An aspartate on a helix of the target, a DUF2249 domain-containing protein from Pleomorphomonas, lay where the CDR1 and CDR2 loops of a 120-residue nanobody met. The site around it mixed nonpolar side chains with several arginines. All structures and binding outcomes described here were predicted by computer, and none was measured.

Target sequence: MTDTATRDLELDVRGLPCVNRRAIIFGSFDRLADGESLVVINDHEPVGLRGHFEDIVPGRYRWEALPRTDEAFRVRITRAAFDPELAREGAAALAALARHSCDH

Starting binder sequence: QVQLVESGGGMVQPGGSLRLSCAASGFDVRDYTMSWVRRAPGKGPEWVSSIMGEAGATLYADSVKGRFTISRDNAKNTLYLQMNSLKPEDTALYYCAKFDLDPGKISFDWGQGTQVTVSS

Predicted complex (target, then binder):
Amino acid sequence: MTDTATRDLELDVRGLPCVNRRAIIFGSFDRLADGESLVVINDHEPVGLRGHFEDIVPGRYRWEALPRTDEAFRVRITRAAFDPELAREGAAALAALARHSCDH
Amino acid sequence: QVQLVESGGGMVQPGGSLRLSCAASGFDVRDYTMSWVRRAPGKGPEWVSSIMGEAGATLYADSVKGRFTISRDNAKNTLYLQMNSLKPEDTALYYCAKFDLDPGKISFDWGQGTQVTVSS
């Protein structure tokens, strides 16, 4: 209880089919209060996931890449009230990533 | 007590349309992420679409995007799935699901499902 209550809900999605990961991640995000966070643990760099966040909740989330390992890509996603600055940051970040990687 | 009852399935030709309904009781559909999930013969569950409880943002699996539309009627406490341009690969048992997150634990409540069959 104490670890879960201190900061972040951790979601390890590495065992799930890719199409099903989105439902779990967004369902969990929907239950967050503003300022609360979840940490998604993925088996690859989550470029596609950020695209989904920009598509679905632009300006309503913060994105922080965390230290990774060979087998775990971690991102902290924080729920926020709509903020035009966050919307611009997300759009710019996605455009930069699309120049360097494939969708997934 | 949570109850979800799906309806509106049936047989339809490729290119046809169907509208599924999910009548919910025991909770307010507006307060939760609600989803459609389907199970084709011999396959595991495949997420289809969700509508988030907050502003009602919608999301779709790539295989149905542009063809299916999720919606809800908060006054009737009912979730809908409009399915257009149906294909044989859409044949499945379709379930309405309520997402819940207890501290650290994910759970779903499910209905009984409604069968959709797309065949010539």

That aspartate was Asp30, and in the starting model it was met by binder Thr33, Met52 and Gly53, with Glu54 close by. The binder's CDR3 covered target Ile24, Gly27, Ser28 and Arg31, while its framework reached target Val19, Asn20, Arg22 and Ala23. Each round tested one mutation against the parent, meaning the best design up to that point.

## Round 1: Gly53

With p.Gly53Thr in CDR2, predicted binding to the target improved on the parent. Glycine had offered target Asp30 only a backbone hydrogen bond. Threonine kept that bond, added one from its side chain and packed against the aspartate. A hydroxyl is a good donor for a carboxylate, which probably outweighed the losses elsewhere: binder Tyr32 left target Arg31, binder Leu59 left target Arg22, and binder Thr33 lost its backbone bond to Asp30. This variant became the parent.

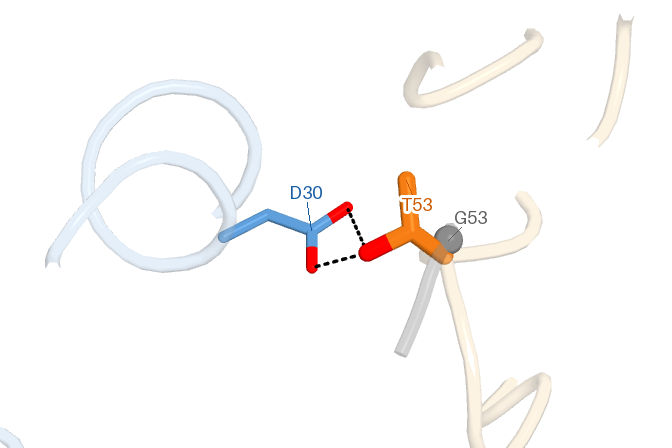
The p.Gly53Thr mutation beside target Asp30, with the old side chain in gray, the new one in orange and the target in blue. Each close-up shows one of several predicted models, with close polar atoms joined by dashes; the text goes by what most predictions agree on, which may be fewer bonds.

## Round 2: Ala57

What p.Ala57Met produced was essentially unaltered binding in the model. This CDR2 alanine had only grazed target Ile56, whereas the longer methionine reached target Val57 and Arg60. Binder Leu59 also returned to target Arg22. Extra contact need not pay, perhaps because holding a flexible side chain still has a cost of its own. Ala57 stayed.

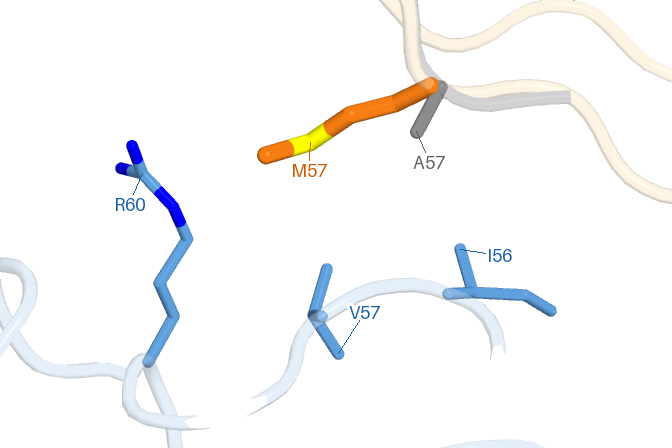
The p.Ala57Met mutation with target Ile56, Val57 and Arg60.

## Round 3: Asp31

Next came p.Asp31Thr in CDR1, which neither raised nor lowered predicted affinity appreciably. The parent's aspartate had no lasting contact with the target, and threonine merely brushed target Arg31, while binder Leu59 again met target Arg22. A negative charge at this position seemed to matter little, and the mutation was not kept.

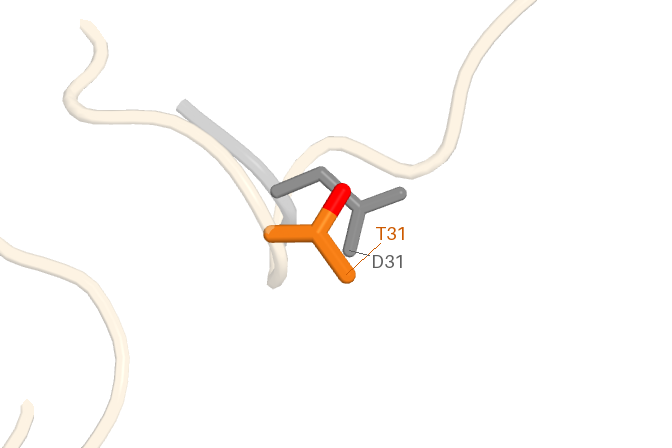
The p.Asp31Thr mutation, with no target residue near enough to be drawn.

## Round 4: Phe108

Carrying p.Phe108His in CDR3, the binder was about unchanged in predicted binding. Phenylalanine had rested against target Ile24, which the smaller, more polar histidine hardly reached. That contact was apparently dispensable, possibly because binder Phe99 and Ile106 also covered the isoleucine. The parent was retained.

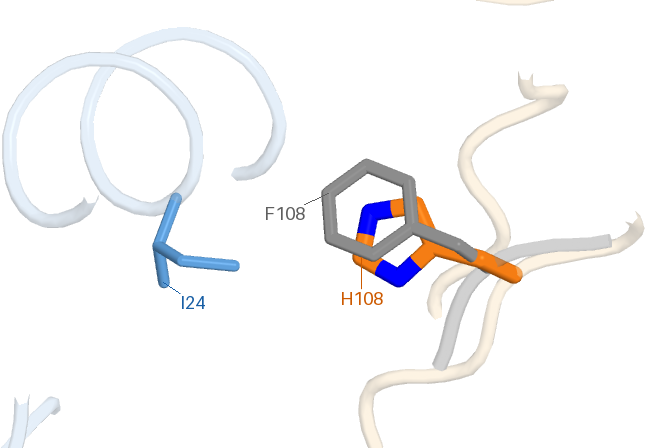
The p.Phe108His mutation beside target Ile24.

## Round 5: Phe99

For p.Phe99Trp, also in CDR3, the prediction was a regression from the parent. Phenylalanine had lain across target Ile24, Gly27 and Ser28, where the glycine's lack of a side chain lets a ring approach the helix closely. Tryptophan held only Ile24. In addition, binder Leu101 came away from target Leu9, and binder Phe108 from target Ile24. The larger ring probably fitted this patch poorly and displaced its neighbours. Phe99 stayed.

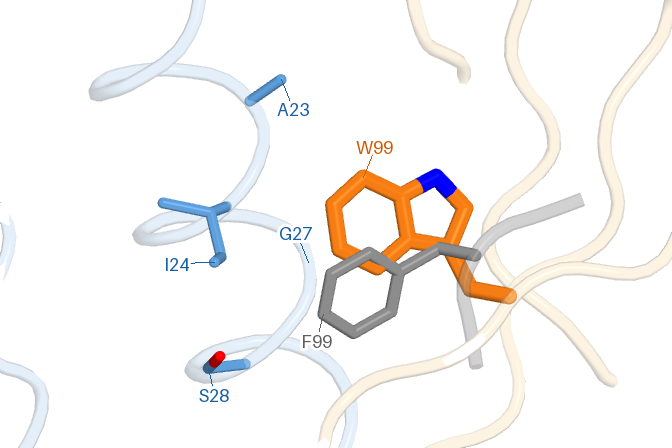
The p.Phe99Trp mutation with target Ala23, Ile24, Gly27 and Ser28.

## Round 6: Thr53

What p.Thr53His gave was much the same computed binding as the parent. Histidine reproduced threonine's hold on target Asp30, including the backbone bond, the side-chain hydrogen bond and the packing, and binder Leu59 regained target Arg22. Histidine and threonine differ in shape but can both donate a hydrogen bond, which suggested that this ability mattered more than size. Threonine was kept.

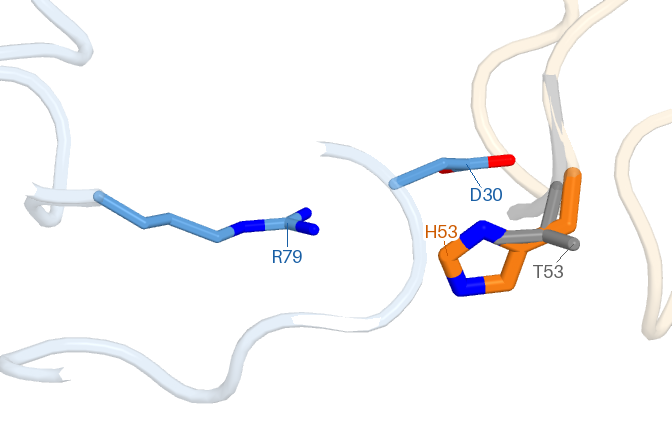
The p.Thr53His mutation with target Asp30 and Arg79.

## Round 7: Met52

The next mutation was p.Met52Tyr in CDR2. Relative to the parent, predicted affinity was greatly lowered. Methionine had packed against target Asp30, and tyrosine touched both that residue and target Phe26. Binder Leu59 also gained target Arg22, and binder Ile106 gained target Leu11. These contacts did not explain the loss, although a rigid ring may have been harder to accommodate than a flexible chain. The mutation was dropped.

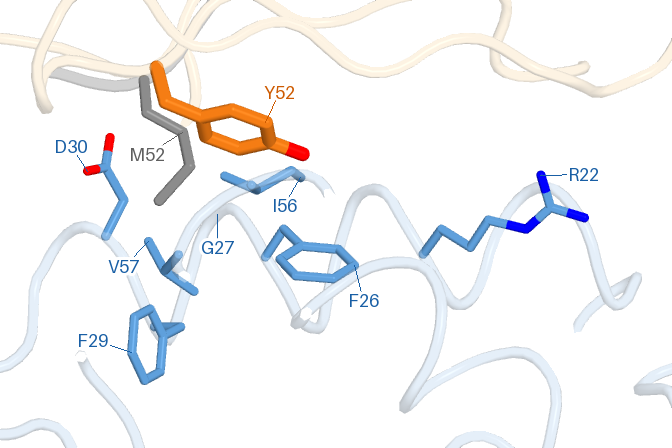
The p.Met52Tyr mutation among target Arg22, Phe26, Gly27, Phe29, Asp30, Ile56 and Val57.

## Round 8: Thr53

Carrying p.Thr53Asp, the binder was severely impaired in predicted binding. The model could not place this variant on the target with confidence, so no new contacts could be read from it. A likely cause was charge: where threonine had donated a hydrogen bond to target Asp30, aspartate would set one carboxylate against another. Thr53 remained.

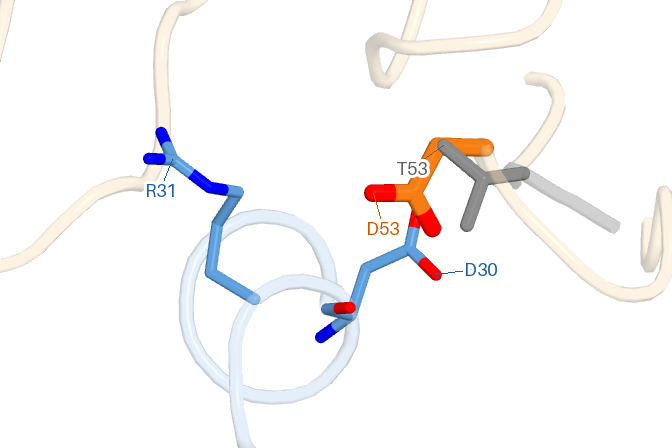
The p.Thr53Asp variant laid onto the parent's pose, with target Asp30 and Arg31.

## Round 9: Thr53

With p.Thr53Leu, modelled binding fell far below that of the parent. Leucine preserved the backbone bond and the packing at target Asp30 but could not supply the side-chain hydrogen bond. A new backbone bond from binder Glu54 to Asp30 and a contact between binder Ile106 and target Leu11 did not compensate. Covering a carboxylate with a nonpolar group tends to strip away water without replacing it, a plausible reason why leucine fared so differently from threonine and histidine. The parent stood.

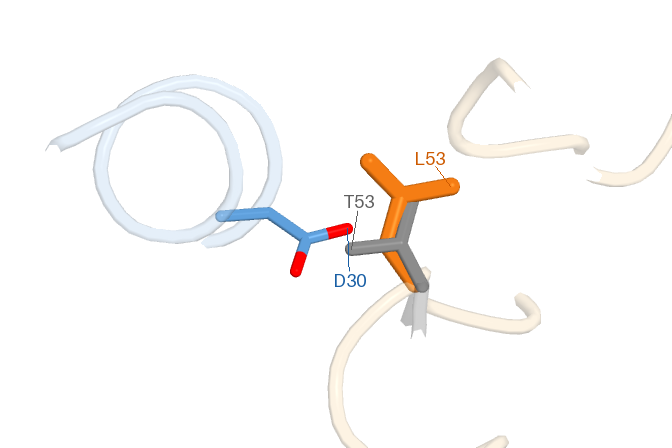
The p.Thr53Leu mutation beside target Asp30.

## Round 10: Phe108

What p.Phe108Leu produced was no clear change in predicted binding. Unlike phenylalanine, leucine had no consistent contact with target Ile24. Elsewhere, binder Asp31 formed a backbone hydrogen bond to target Arg31, and binder Tyr32 settled against the same arginine. Those gains may have offset a small loss, but together with the histidine variant, the result suggested that position 108 contributed little. Leucine was not carried forward.

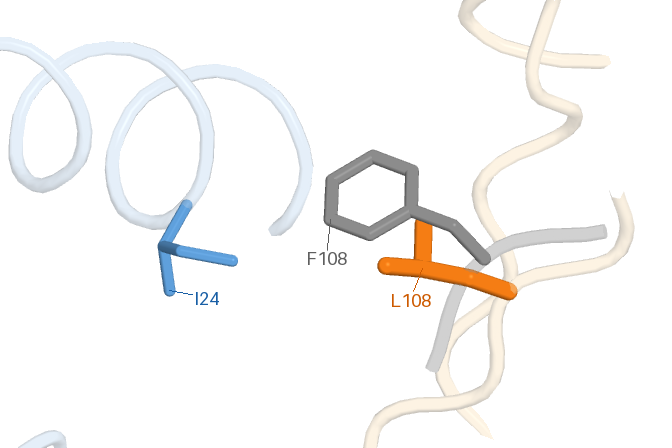
The p.Phe108Leu mutation beside target Ile24.

## Round 11: Met52

Then came p.Met52Phe, which lowered predicted affinity relative to the parent. Like tyrosine, phenylalanine added target Phe26 to the existing contact with Asp30. Binder Asp31 and Tyr32 also engaged target Arg31, and binder Leu59 met target Arg22, so the contacts again gave no reason for the decline. Both aromatic replacements lost ground, pointing to the ring itself as a poor fit, with tyrosine's hydroxyl perhaps adding a further penalty. Met52 stayed.

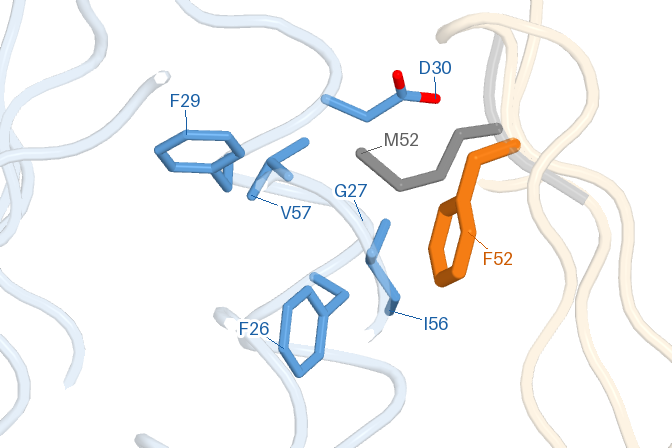
The p.Met52Phe mutation among target Phe26, Gly27, Phe29, Asp30, Ile56 and Val57.

## Round 12: Ser50

Carrying p.Ser50His at the start of CDR2, the binder was impaired in computed binding. Serine had made no stable contact with the target. Histidine pressed against target Ala23 and hydrogen-bonded to its backbone, which looked favorable and left the outcome unexplained. One possibility was that a bulky polar ring cost more to fit against the helix than its bond returned. Serine was retained.

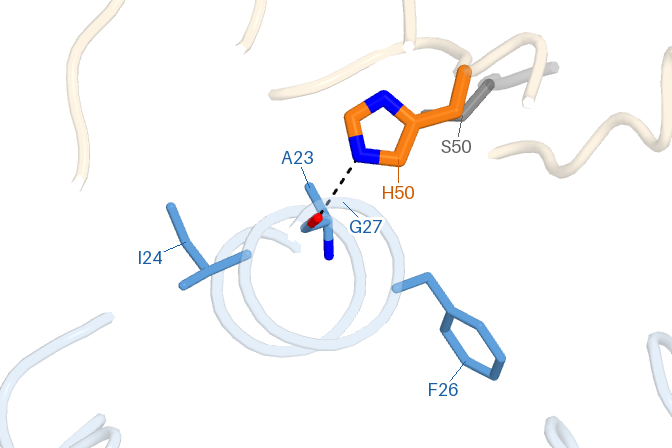
The p.Ser50His mutation with target Ala23, Ile24, Phe26 and Gly27.

## Round 13: Phe99

For p.Phe99Val, the prediction was a large regression from the parent. No reliable arrangement of the complex emerged. Short, branched valine probably could not span target Ile24, Gly27 and Ser28 as the flat ring had done. Since tryptophan had also fallen short, this patch appeared to ask for a particular size and shape as well as nonpolar character. Phenylalanine was kept.

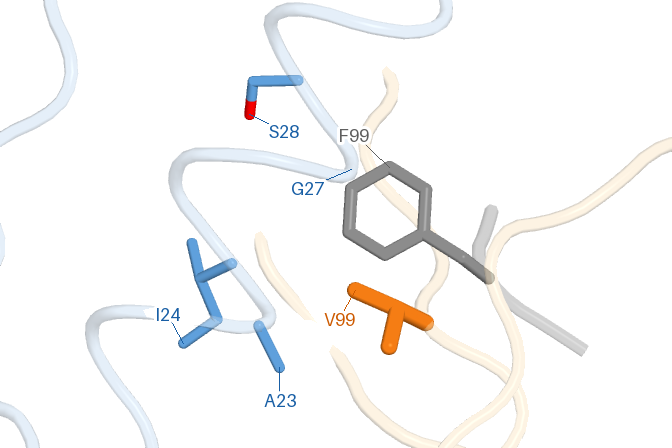
The p.Phe99Val mutation with target Ala23, Ile24, Gly27 and Ser28.

## Round 14: Pro103

What p.Pro103Asn in CDR3 produced was tighter predicted binding. Neither residue had a persistent contact with the target, so the effect was presumably indirect. Binder Asp31 regained its backbone bond to target Arg31, binder Tyr32 packed against that arginine, and binder Leu59 met target Arg22. The same contacts had appeared in variants that did not improve, so they were not a sufficient explanation. Removing proline's backbone constraint may have let the loop settle more comfortably. This variant became the parent, with Thr53 and Asn103.

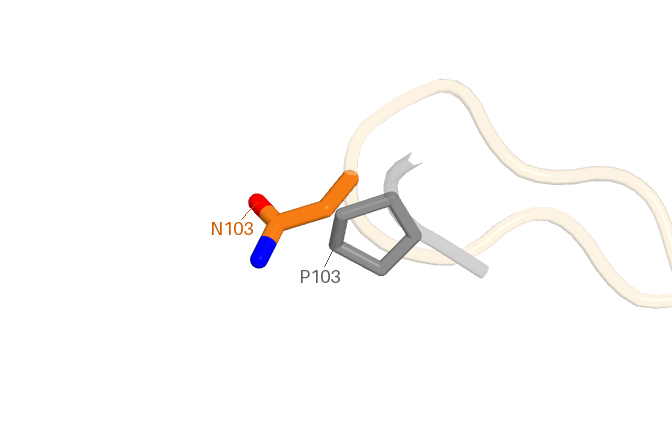
The p.Pro103Asn mutation, with no target residue close enough to be shown.

## Round 15: Asp31

The next mutation was p.Asp31Ser. Relative to the new parent, expected affinity was about level. Aspartate had made a backbone hydrogen bond to target Arg31, whereas serine only skimmed that residue. As with threonine earlier, the position appeared tolerant of a small neutral side chain. Asp31 stayed.

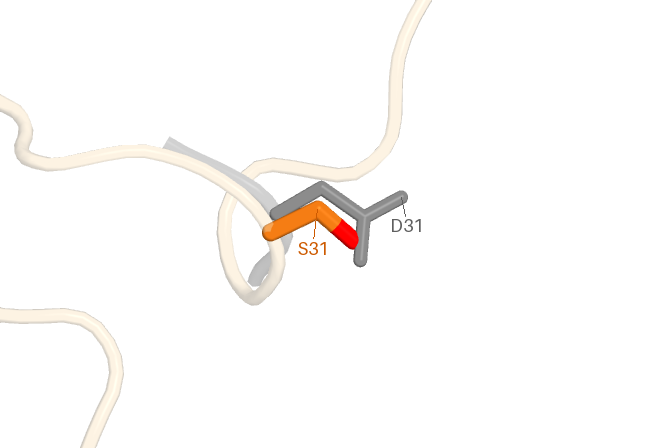
The p.Asp31Ser mutation, with no target residue in drawing range.

## Round 16: Glu54

Carrying p.Glu54Ile in CDR2, the binder was improved in predicted binding. Glutamate had formed a salt bridge with target Arg79. Isoleucine gave that up, packed against target Phe29, Asp30 and Arg79, and made a backbone hydrogen bond to Asp30. Surface salt bridges often yield little because water competes for both partners, so nonpolar packing may have been worth more. The mutation also removed a negative charge that had sat near target Asp30 in the starting model. It was kept.

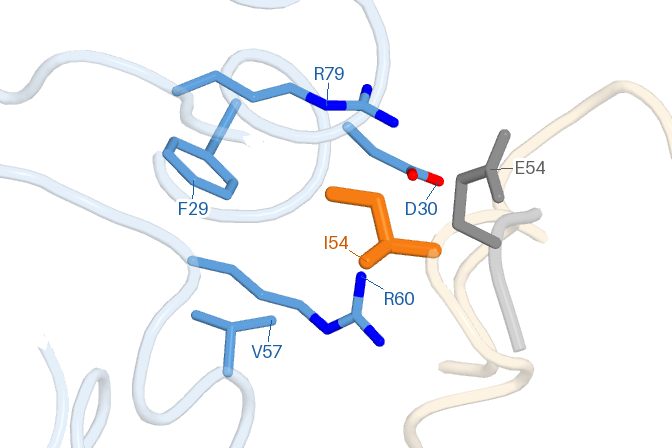
The p.Glu54Ile mutation with target Phe29, Asp30, Val57, Arg60 and Arg79.

## The resulting design

The best design overall was p.Gly53Thr/p.Glu54Ile/p.Pro103Asn. It was predicted to bind far better than the starting binder, and its interface was modelled with confidence.

Final binder sequence: QVQLVESGGGMVQPGGSLRLSCAASGFDVRDYTMSWVRRAPGKGPEWVSSIMTIAGATLYADSVKGRFTISRDNAKNTLYLQMNSLKPEDTALYYCAKFDLDNGKISFDWGQGTQVTVSS

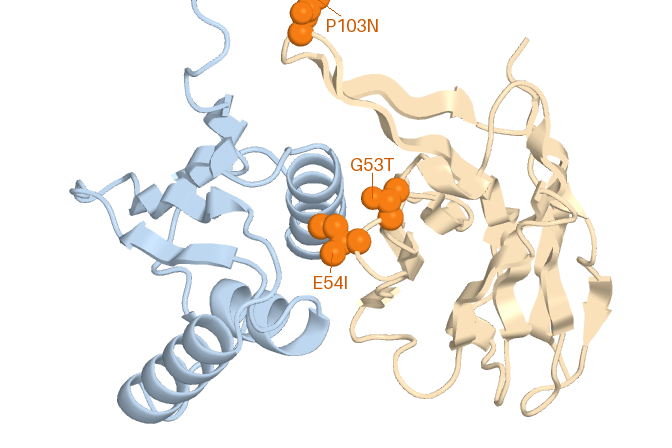
The whole final complex, with the target in pale blue, the binder in pale orange and the side chains that differ from the start as orange spheres.

## What the target wanted

The predictions favored a binder that surrounded target Asp30 with hydrogen bonds and uncharged side chains. Alongside binder Thr33, that meant flexible methionine at 52, a donor such as threonine or histidine at 53, and nonpolar isoleucine at 54. In CDR3 they favored phenylalanine at 99, lying over target Ile24, Gly27 and Ser28, and asparagine over proline at 103.

In the final model, binder Asp100 formed a salt bridge with target Arg31, binder Asp62 formed one with target Arg22, and binder Trp47 covered target Val19, Arg22 and Ala23, although no round tested these residues. Binder positions 31, 57 and 108 tolerated the replacements tried.

The predictions argued against aspartate or leucine at binder position 53, aromatic rings at 52, histidine at 50, and either valine or tryptophan at 99. Several of these touched more of the target than the parent did, so a good match in shape and chemistry appeared to count for more than added contact.